Designing a minibinder against the spore coat protein CotE

The target is outer spore coat protein CotE from Eubacteriales, or possibly one domain of it: MRSIGGTKLKSSLKPYREIITKATCGDAKKVFRVSQLIPVPEGHHPTQILGATITKLQLATETNLSDTMYKPEPGIQIGGSFEIHVWYAHKNGKATEIVRQIVQFTETIPVTDFDQNILNLLDAKVEVMKSPECLETSIMKENKIKVEVEIGVYVEIVGETKVAVYTYQSDEDDD

The starting design is a helical minibinder of 65 residues: GPSEYGKPLTPEQAALLRRYSNGPSMRRMFRGNKEQLRMFAEAFAKYQGAYVTEEEIDRIYEEVQ

The predicted pose of the binder on its target:
């Protein structure tokens, strides 16, 4: 406060100073399932599912983090997509085919660890914690295949916070 | 990946994989596209609780050309 136009202040009986820094202010993580019904081409009528593969996972956070964090049950909403490939047999096993579909999803990830000293919220960074895995596939009525995909995500919440740090003066003590 | 399951396809399972890979529509898909064949072969093996080797994928790939 009084350092403007003056010499370095030697007034601290407290060895600590406050600084403002970017920091991880909290995190959120969740393992969740995405369910999808995939239509099969007319006339195929699958008899057996041979396998399923997931590719092209993309994740993004919602942009309005401040409103999300001050609700009674704080959470980070994420959106994402992936492509699922399902191979199946039809015609009593004589024919094999693939269906592909882009699956879009949203999920709210509860925040369980949040810094109460945050000055302002800067960002939420989403990472894959558990790669998507197709846990279940089943042949459904009306010529559809149901898939259940499990995904784990981690969200790092970044903001500005104030911390007290130990400092020392370069002035020497004589004696 | 495929090594997570710890056992190879049985001869019967390998024969099924080969038969399915050589179906007309599957052959068209895999001809010139080894990556698609690998995706199918690995997914099939995983559903059997097993793994497939790169050697077996190579062999099937040559067959579907």
């Amino acid at each position: 406060m009084r350092s403007i136009g003056g010499t370095k202040l030697k007034s601290s009986l407290k060895p600590y100073r406050e600084i403002i820094t970017k920091a991880t202010c909290g995190d959120a993580k969740k393992v969740f399932r995405v369910s999808q019904l995939i239509p099969v081409p007319e006339g195929h009528h699958p008899t057996q599912i041979l396998g399923a593969t997931i590719t092209k996972l993309q994740l993004a956070t919602e942009t309005n983090l401040s409103d999300t964090m001050y609700k009674p049950e704080p959470g980070i909403q994420i959106g994402g997509s992936f492509e699922i490939h399902v191979w199946y047999a039809h015609k009593n096993g004589k024919a094999t085919e693939i269906v592909r579909q882009i699956v879009q999803f949203t999920e709210t990830i509860p925040v369980t660890d949040f810094d109460q000293n945050i000055l302002n919220l800067l960002d939420a960074k989403v990472e894959v914690m558990k790669s998507p895995e197709c846990l279940e596939t089943s042949i459904m009525k009306e010529n559809k295949i149901k898939v259940e995909v499990e995904i784990g995500v981690y969200v790092e919440i970044v903001g500005e916070t104030k911390v007290a740090v130990y400092t020392y003066q370069s002035d020497e003590d004589d004696d | 990946g495929p090594s997570e399951y710890g056992k190879p396809l049985t001869p019967e399972q390998a024969a099924l994989l080969r038969r399915y890979s050589n179906g007309p529509s599957m052959r068209r898909m895999f001809r010139g596209n080894k990556e698609q064949l690998r995706m199918f072969a690995e997914a099939f093996a995983k559903y059997q609780g097993a793994y497939v080797t790169e050697e077996e994928i190579d062999r099937i790939y040559e067959e579907v050309q």

The site lies across the target's strands, where Leu50, Trp87 and Ile98 offer a hydrophobic surface. The binder's Tyr20, in helix 1, rests on Leu50. From its helix 2, Ser25 hydrogen-bonds to the target's Glu97 and Thr96 backbone, while Met26 and Met29 cover Trp87 and Ile98. Its helix 3 sets Met39, Phe40 and Ala43 around Trp87, pairs Lys46 with the target's Glu133, and lays Tyr47 along target residues 49 to 51.

All structures and binding changes here are computed predictions, not measurements. Each variant mutates the binder, starting from the running best.

1. Does Phe40Leu make binding tighter, looser or the same? Tighter, the prediction says. Phe40, in the binder's helix 3, lies against the target's Leu50 and Trp87. Leucine keeps Trp87 and trades Leu50 for Ile98. The binder's Leu17 and Tyr20 now reach Trp87 as Met39 and Ala43 leave it, and Met26 picks up the target's Ile98. The smaller side chain may let the helices settle differently around the tryptophan. This variant becomes the running best.

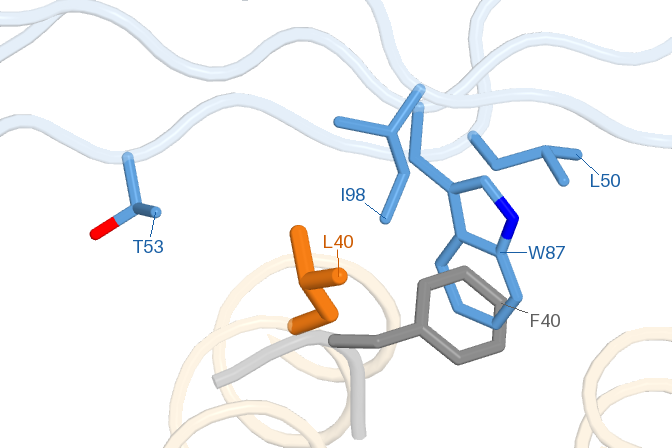
Phe40Leu, with the old side chain in gray, the new one in orange, and the target's Leu50, Thr53, Trp87 and Ile98 in blue. Each close-up shows one of several predicted models, with close polar atoms joined by dashes; the discussion ignores those that don't recur across predictions.

2. How does binding shift, if at all, with Tyr20Ser and Gly23Ser together? It is predicted to shift upward. Ser20 keeps the tyrosine's contacts with the target's Trp87 and Thr96 but gives up Leu50, which the binder's Leu16 takes over. In the binder's loop, Gly23 has no lasting contact, whereas Ser23 touches Thr96 and hydrogen-bonds to its backbone. Either mutation could be responsible, and both are carried forward.

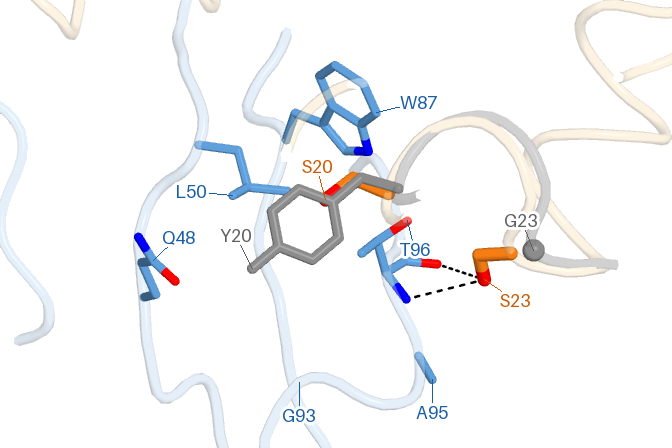
Tyr20Ser and Gly23Ser beside the target's Leu50, Trp87, Ala95 and Thr96.

3. Where does Lys46Tyr stand relative to the running best? Behind it in predicted binding. Lys46, in helix 3, forms a salt bridge with the target's Glu133. Tyrosine still hydrogen-bonds to that glutamate, but a neutral hydroxyl is probably a poorer partner for it than a positive charge. The lysine stays.

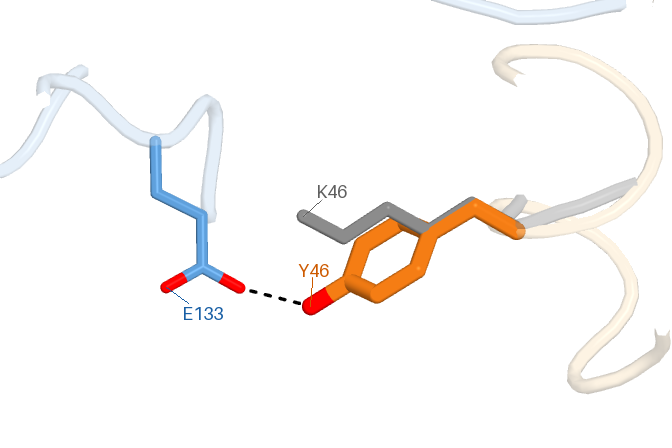
Lys46Tyr beside the target's Glu133.

4. Does Leu17Ala help the interface, damage it or leave it be? Predicted binding suffers badly. Leu17 reaches from helix 1 to the target's Trp87, and with alanine there the binder cannot be placed reliably on the target. A lone methyl group is probably too short to cover the tryptophan ring.

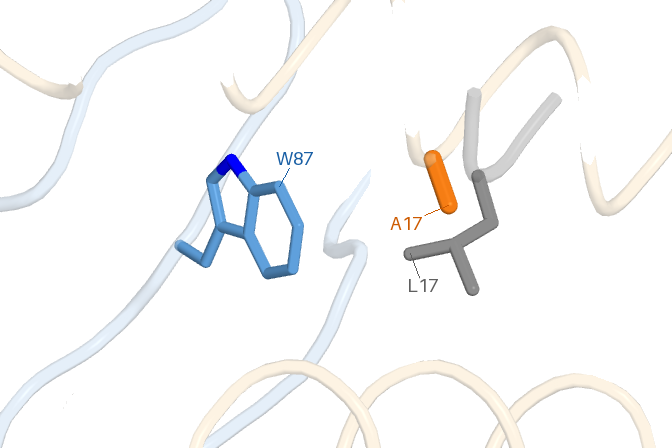
Leu17Ala beside the target's Trp87.

5. What is the verdict on Leu17Thr? Modelled binding is far looser. Again the leucine's contact with the target's Trp87 gives way to an uncertain binding arrangement. Threonine is branched, but it is shorter and more polar than leucine and less comfortable in a helix, any of which could matter.

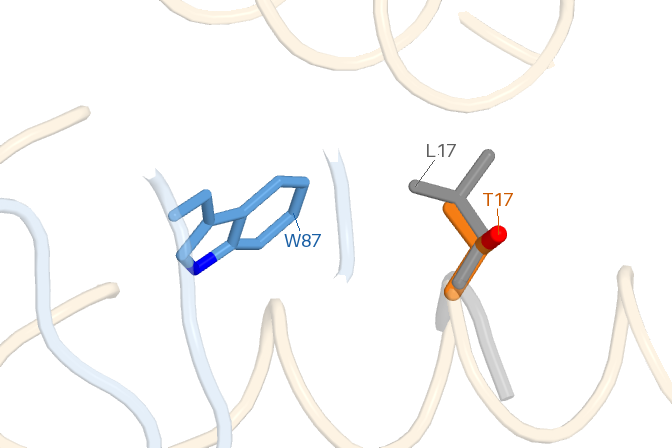
Leu17Thr, laid onto the earlier design's pose, beside the target's Trp87.

6. Which way, if any, does Leu40Lys move binding? Sharply downward, in the prediction. Lysine keeps the leucine's contacts with the target's Trp87 and Ile98 and adds hydrogen bonds to Thr53 and His85. However, the binder's Ser23 and Ser25 lose their bonds to the target's Thr96 backbone, and Leu16 leaves Leu50. A charge in this hydrophobic setting may cost more than the new bonds repay.

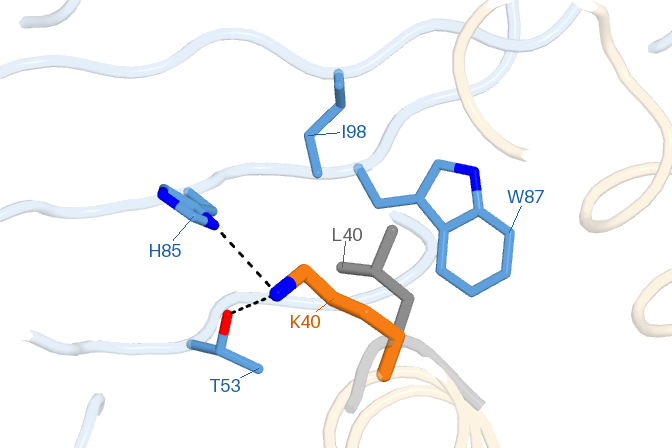
Leu40Lys among the target's Thr53, His85, Trp87 and Ile98.

7. How does Leu17Met compare with the running best? Its computed binding falls far behind. No dependable complex emerges to show what replaces the leucine's contact with the target's Trp87. Methionine is hydrophobic and of similar size, so this result, alongside alanine and threonine, suggests that leucine's particular shape matters here.

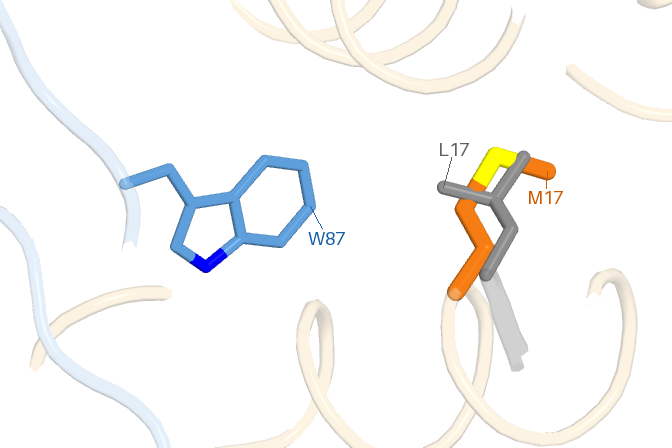
Leu17Met next to the target's Trp87.

8. Do Ser25Asp and Leu40Ala together benefit or harm the interface? Binding is expected to suffer greatly, and the binder's position becomes uncertain. Ser25 hydrogen-bonds to the target's Glu97 and Thr96 backbone, so aspartate would bring like charges together. Alanine would remove most of the side chain that covers the target's Trp87 and Ile98. Both are plausible causes, and this variant cannot separate them.

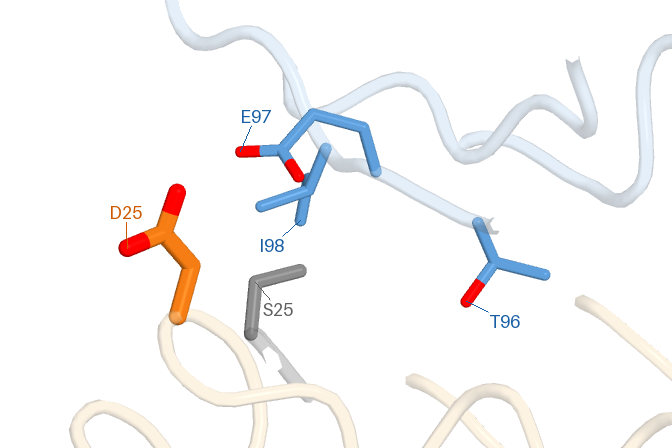
Ser25Asp beside the target's Thr96, Glu97 and Ile98.

9. Is binding tighter, looser or unchanged with Leu40Gln? About the same, as modelled. Like leucine, glutamine lies against the target's Trp87 and Ile98, and it adds a hydrogen bond to His85. The binder's Met39 moves from His85 to the target's Thr55. Position 40 seems to accept a neutral polar group much more readily than lysine's charge. With no clear gain, Leu40 stays.

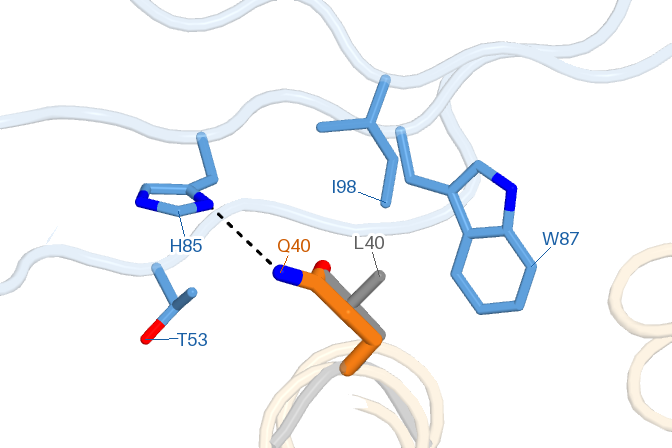
Leu40Gln among the target's Thr53, His85, Trp87 and Ile98.

10. How does binding respond to Leu16Asn with Tyr47Asp? The prediction shifts steeply downward. In the running best, Leu16 in helix 1 and Tyr47 in helix 3 both cover the target's Leu50, and the tyrosine also spans Ile49 and Gly51. The variant has no trustworthy placement. Short polar side chains probably suit this nonpolar patch poorly, though each mutation's share is unknown.

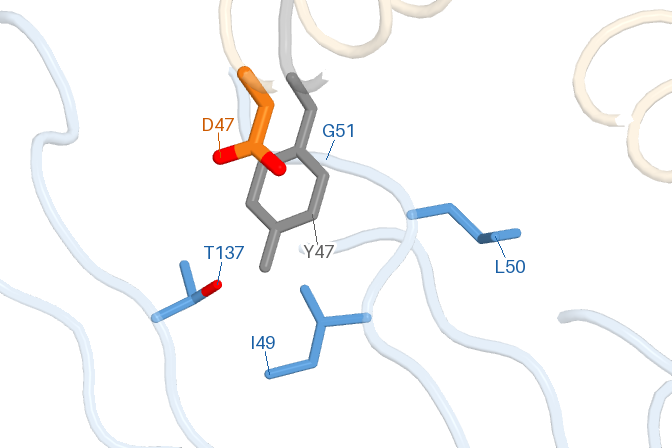
Tyr47Asp beside the target's Ile49, Leu50, Gly51 and Thr137.

11. Is Ser20Arg ahead of the running best, behind it or level? Far behind in predicted binding. Ser20 sits against the target's Trp87 and Thr96, with its backbone hydrogen-bonded to Thr96. With arginine, the prediction settles on no clear complex. A long, charged side chain may be hard to accommodate beside the tryptophan.

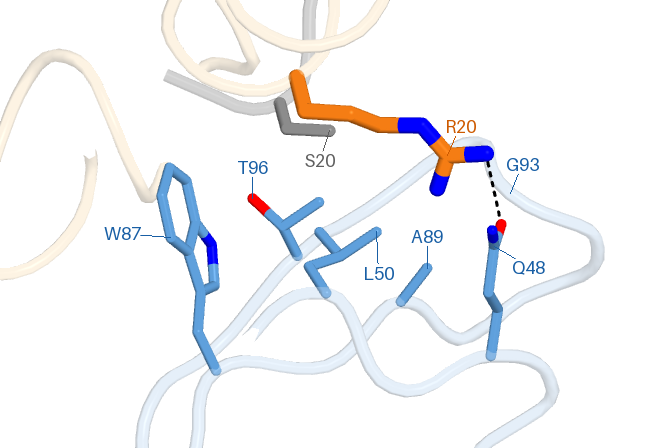
Ser20Arg near the target's Gln48, Leu50, Trp87 and Thr96.

12. Does Ser20Gln hurt the interface, improve it or neither? Modelled binding suffers heavily. The serine's contacts with the target's Trp87 and Thr96 again give way to an unreliable arrangement. Glutamine is neutral, and the starting design binds in the model with a larger tyrosine here, so neither charge nor size alone explains it. Long, flexible polar side chains may be the poor fit.

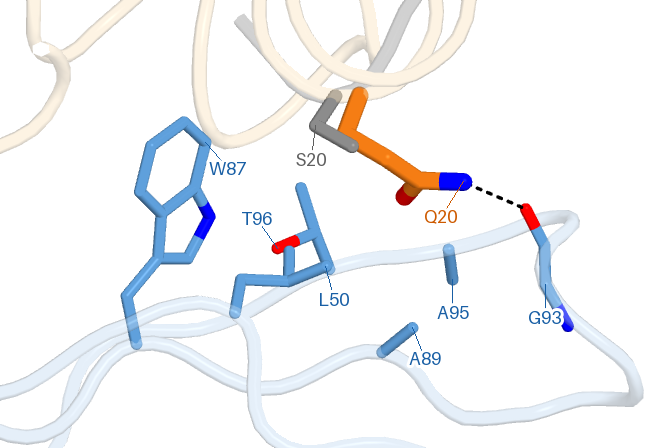
Ser20Gln near the target's Leu50, Trp87, Ala95 and Thr96.

13. Does Met29Phe tighten binding, loosen it or leave it alone? It is predicted to loosen it greatly. Either side chain reaches from helix 2 to the target's Ile98. Elsewhere, the binder's Leu16 and Ala43 lose the target's Leu50 and Thr53, while its Tyr47 gains contact with Thr137. The rigid ring may nudge the whole binder, though the local contact does not explain so large a loss.

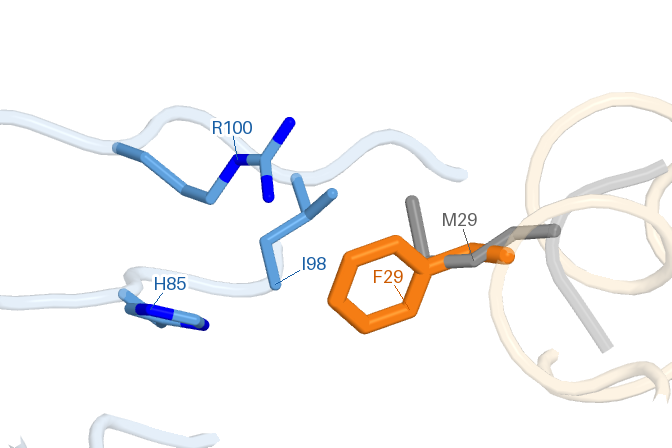
Met29Phe beside the target's His85, Ile98 and Arg100.

14. What shift in binding, if any, comes with Gln36Glu? An upward one, in the prediction. Gln36, in helix 3, only grazes the target's Arg100, whereas glutamate forms a salt bridge with it. The side chain keeps nearly the same shape and the other contacts hold, so the complementary charge is the likely cause. This variant becomes the running best.

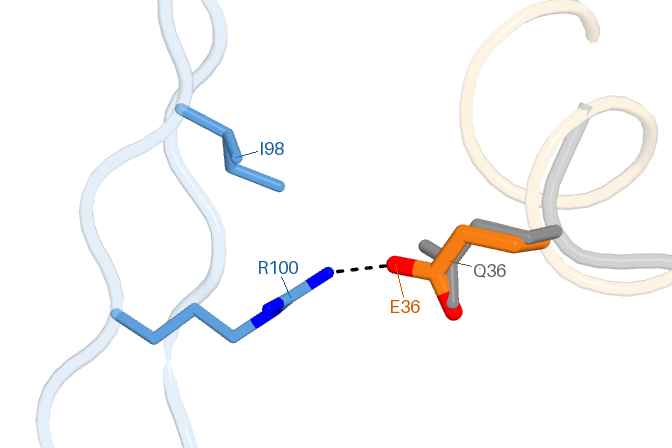
Gln36Glu beside the target's Ile98 and Arg100.

15. Where does Ser23Ala land against the running best? About level in computed binding. Alanine still touches the target's Thr96 from the binder's loop, but it has no hydroxyl to bond to that residue's backbone. That bond apparently adds little, perhaps because water can substitute for it. Ser23 is kept.

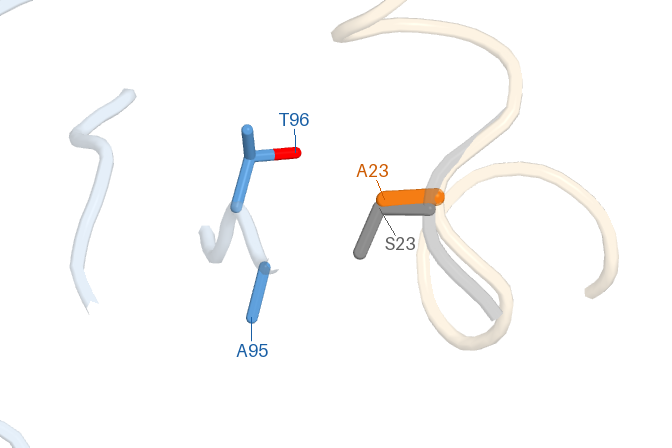
Ser23Ala beside the target's Ala95 and Thr96.

16. Is Phe44Leu good, bad or neutral for the interface? Binding is predicted to suffer severely. Phe44, in helix 3, touches both Leu50 and Trp87 on the target, and with leucine the binder finds no convincing position. The aromatic ring may be needed to span them. The same substitution is favored at position 40, which shows how much the surroundings matter.

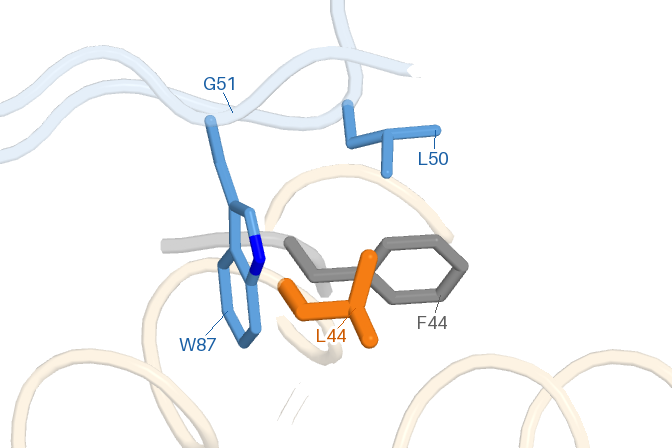
Phe44Leu beside the target's Leu50, Gly51 and Trp87.

17. What is the verdict on Phe44Tyr with Tyr47Asn? Much looser binding is expected. Tyr44 keeps the contacts with the target's Leu50 and Trp87. Asn47 touches Leu50 and hydrogen-bonds to the Ile49 and Leu50 backbone, but lacks the old ring's packing against Ile49 and Gly51 and its bond to Thr137. The binder's Leu16 also leaves Leu50, while its Ser23 and Glu36 gain hydrogen bonds. New polar contacts seem not to make up for lost packing, though neither mutation can be singled out.

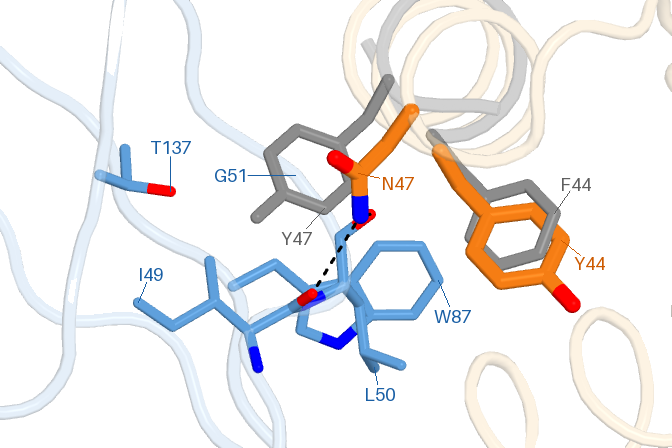
Phe44Tyr and Tyr47Asn beside the target's Ile49, Leu50, Gly51, Trp87 and Thr137.

18. How do Leu40Met and Ala43Gln together shift binding? Far downward, as modelled. Met40 keeps the target's Trp87 but swaps Ile98 for Thr53. Gln43 spreads over the target's Gly51, Ala52 and Thr53, where alanine touches only Thr53. Meanwhile, the binder's Ser20 and Ser23 lose their hydrogen bonds to Thr96. One or both longer side chains on helix 3 may tilt the binder away from that strand.

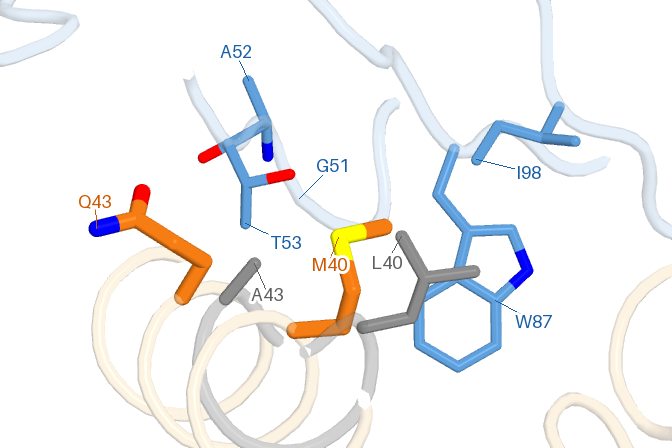
Leu40Met and Ala43Gln beside the target's Gly51, Ala52, Thr53, Trp87 and Ile98.

19. Where does Met26Lys stand relative to the running best? A long way behind in predicted binding. Met26, in helix 2, nestles against the target's Trp87, Thr96 and Glu97, and the lysine variant cannot be positioned with confidence. Even with Glu97 nearby, burying a charge beside the tryptophan is probably too costly.

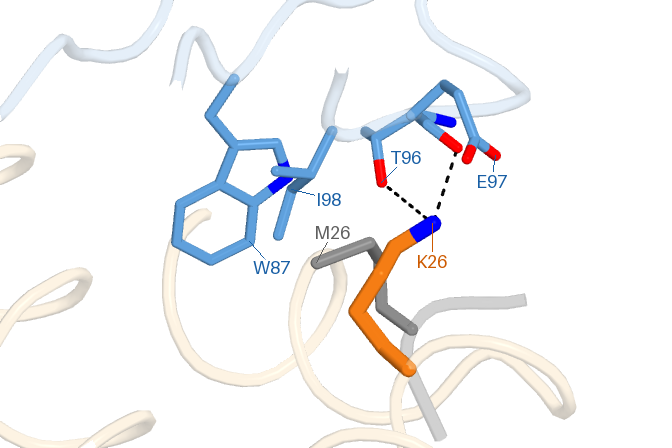
Met26Lys beside the target's Trp87, Thr96, Glu97 and Ile98.

The best design overall is variant 14, which carries Tyr20Ser, Gly23Ser, Gln36Glu and Phe40Leu. Its interface is modelled with confidence, and its predicted binding is far better than that of the starting design.

Its sequence is: GPSEYGKPLTPEQAALLRRSSNSPSMRRMFRGNKEELRMLAEAFAKYQGAYVTEEEIDRIYEEVQ

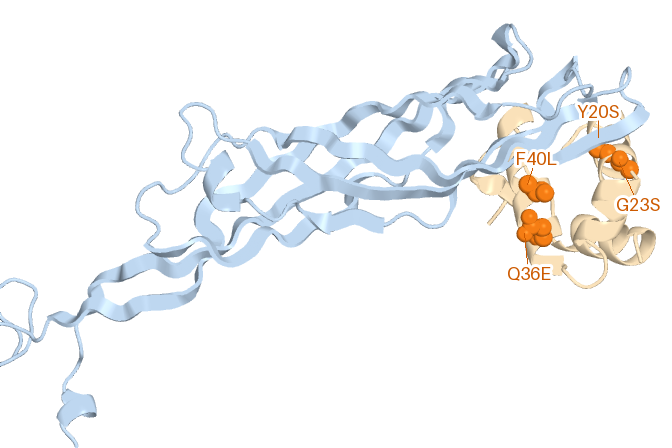
The whole final complex, with the target in pale blue, the binder in pale orange, and the side chains that differ from the start as orange spheres.

The predictions favor a binder that surrounds the target's Trp87, Leu50 and Ile98 with closely fitting, mostly hydrophobic side chains. On the binder, that means leucine at 17, methionine at 26 and 29, and phenylalanine at 44. Position 40 does best with a medium-sized, uncharged residue, either leucine or glutamine. The binder's Leu16 and Tyr47 cover the Leu50 patch and its small Ala43 sits against Thr53, although these positions are tested only in paired mutations.

Around that core, the predictions favor complementary charges, with the binder's Glu36 facing the target's Arg100 and its Lys46 facing Glu133. Near the target's Thr96 they favor small binder residues: serine at 20, serine or alanine at 23 and, less certainly, serine at 25. They argue against lysine at 26 or 40, long polar side chains at 20, and trading hydrophobic packing for extra hydrogen bonds. Even a swap between hydrophobic residues calls for care at 17, 29 and 44, where shape appears to matter as much as chemistry.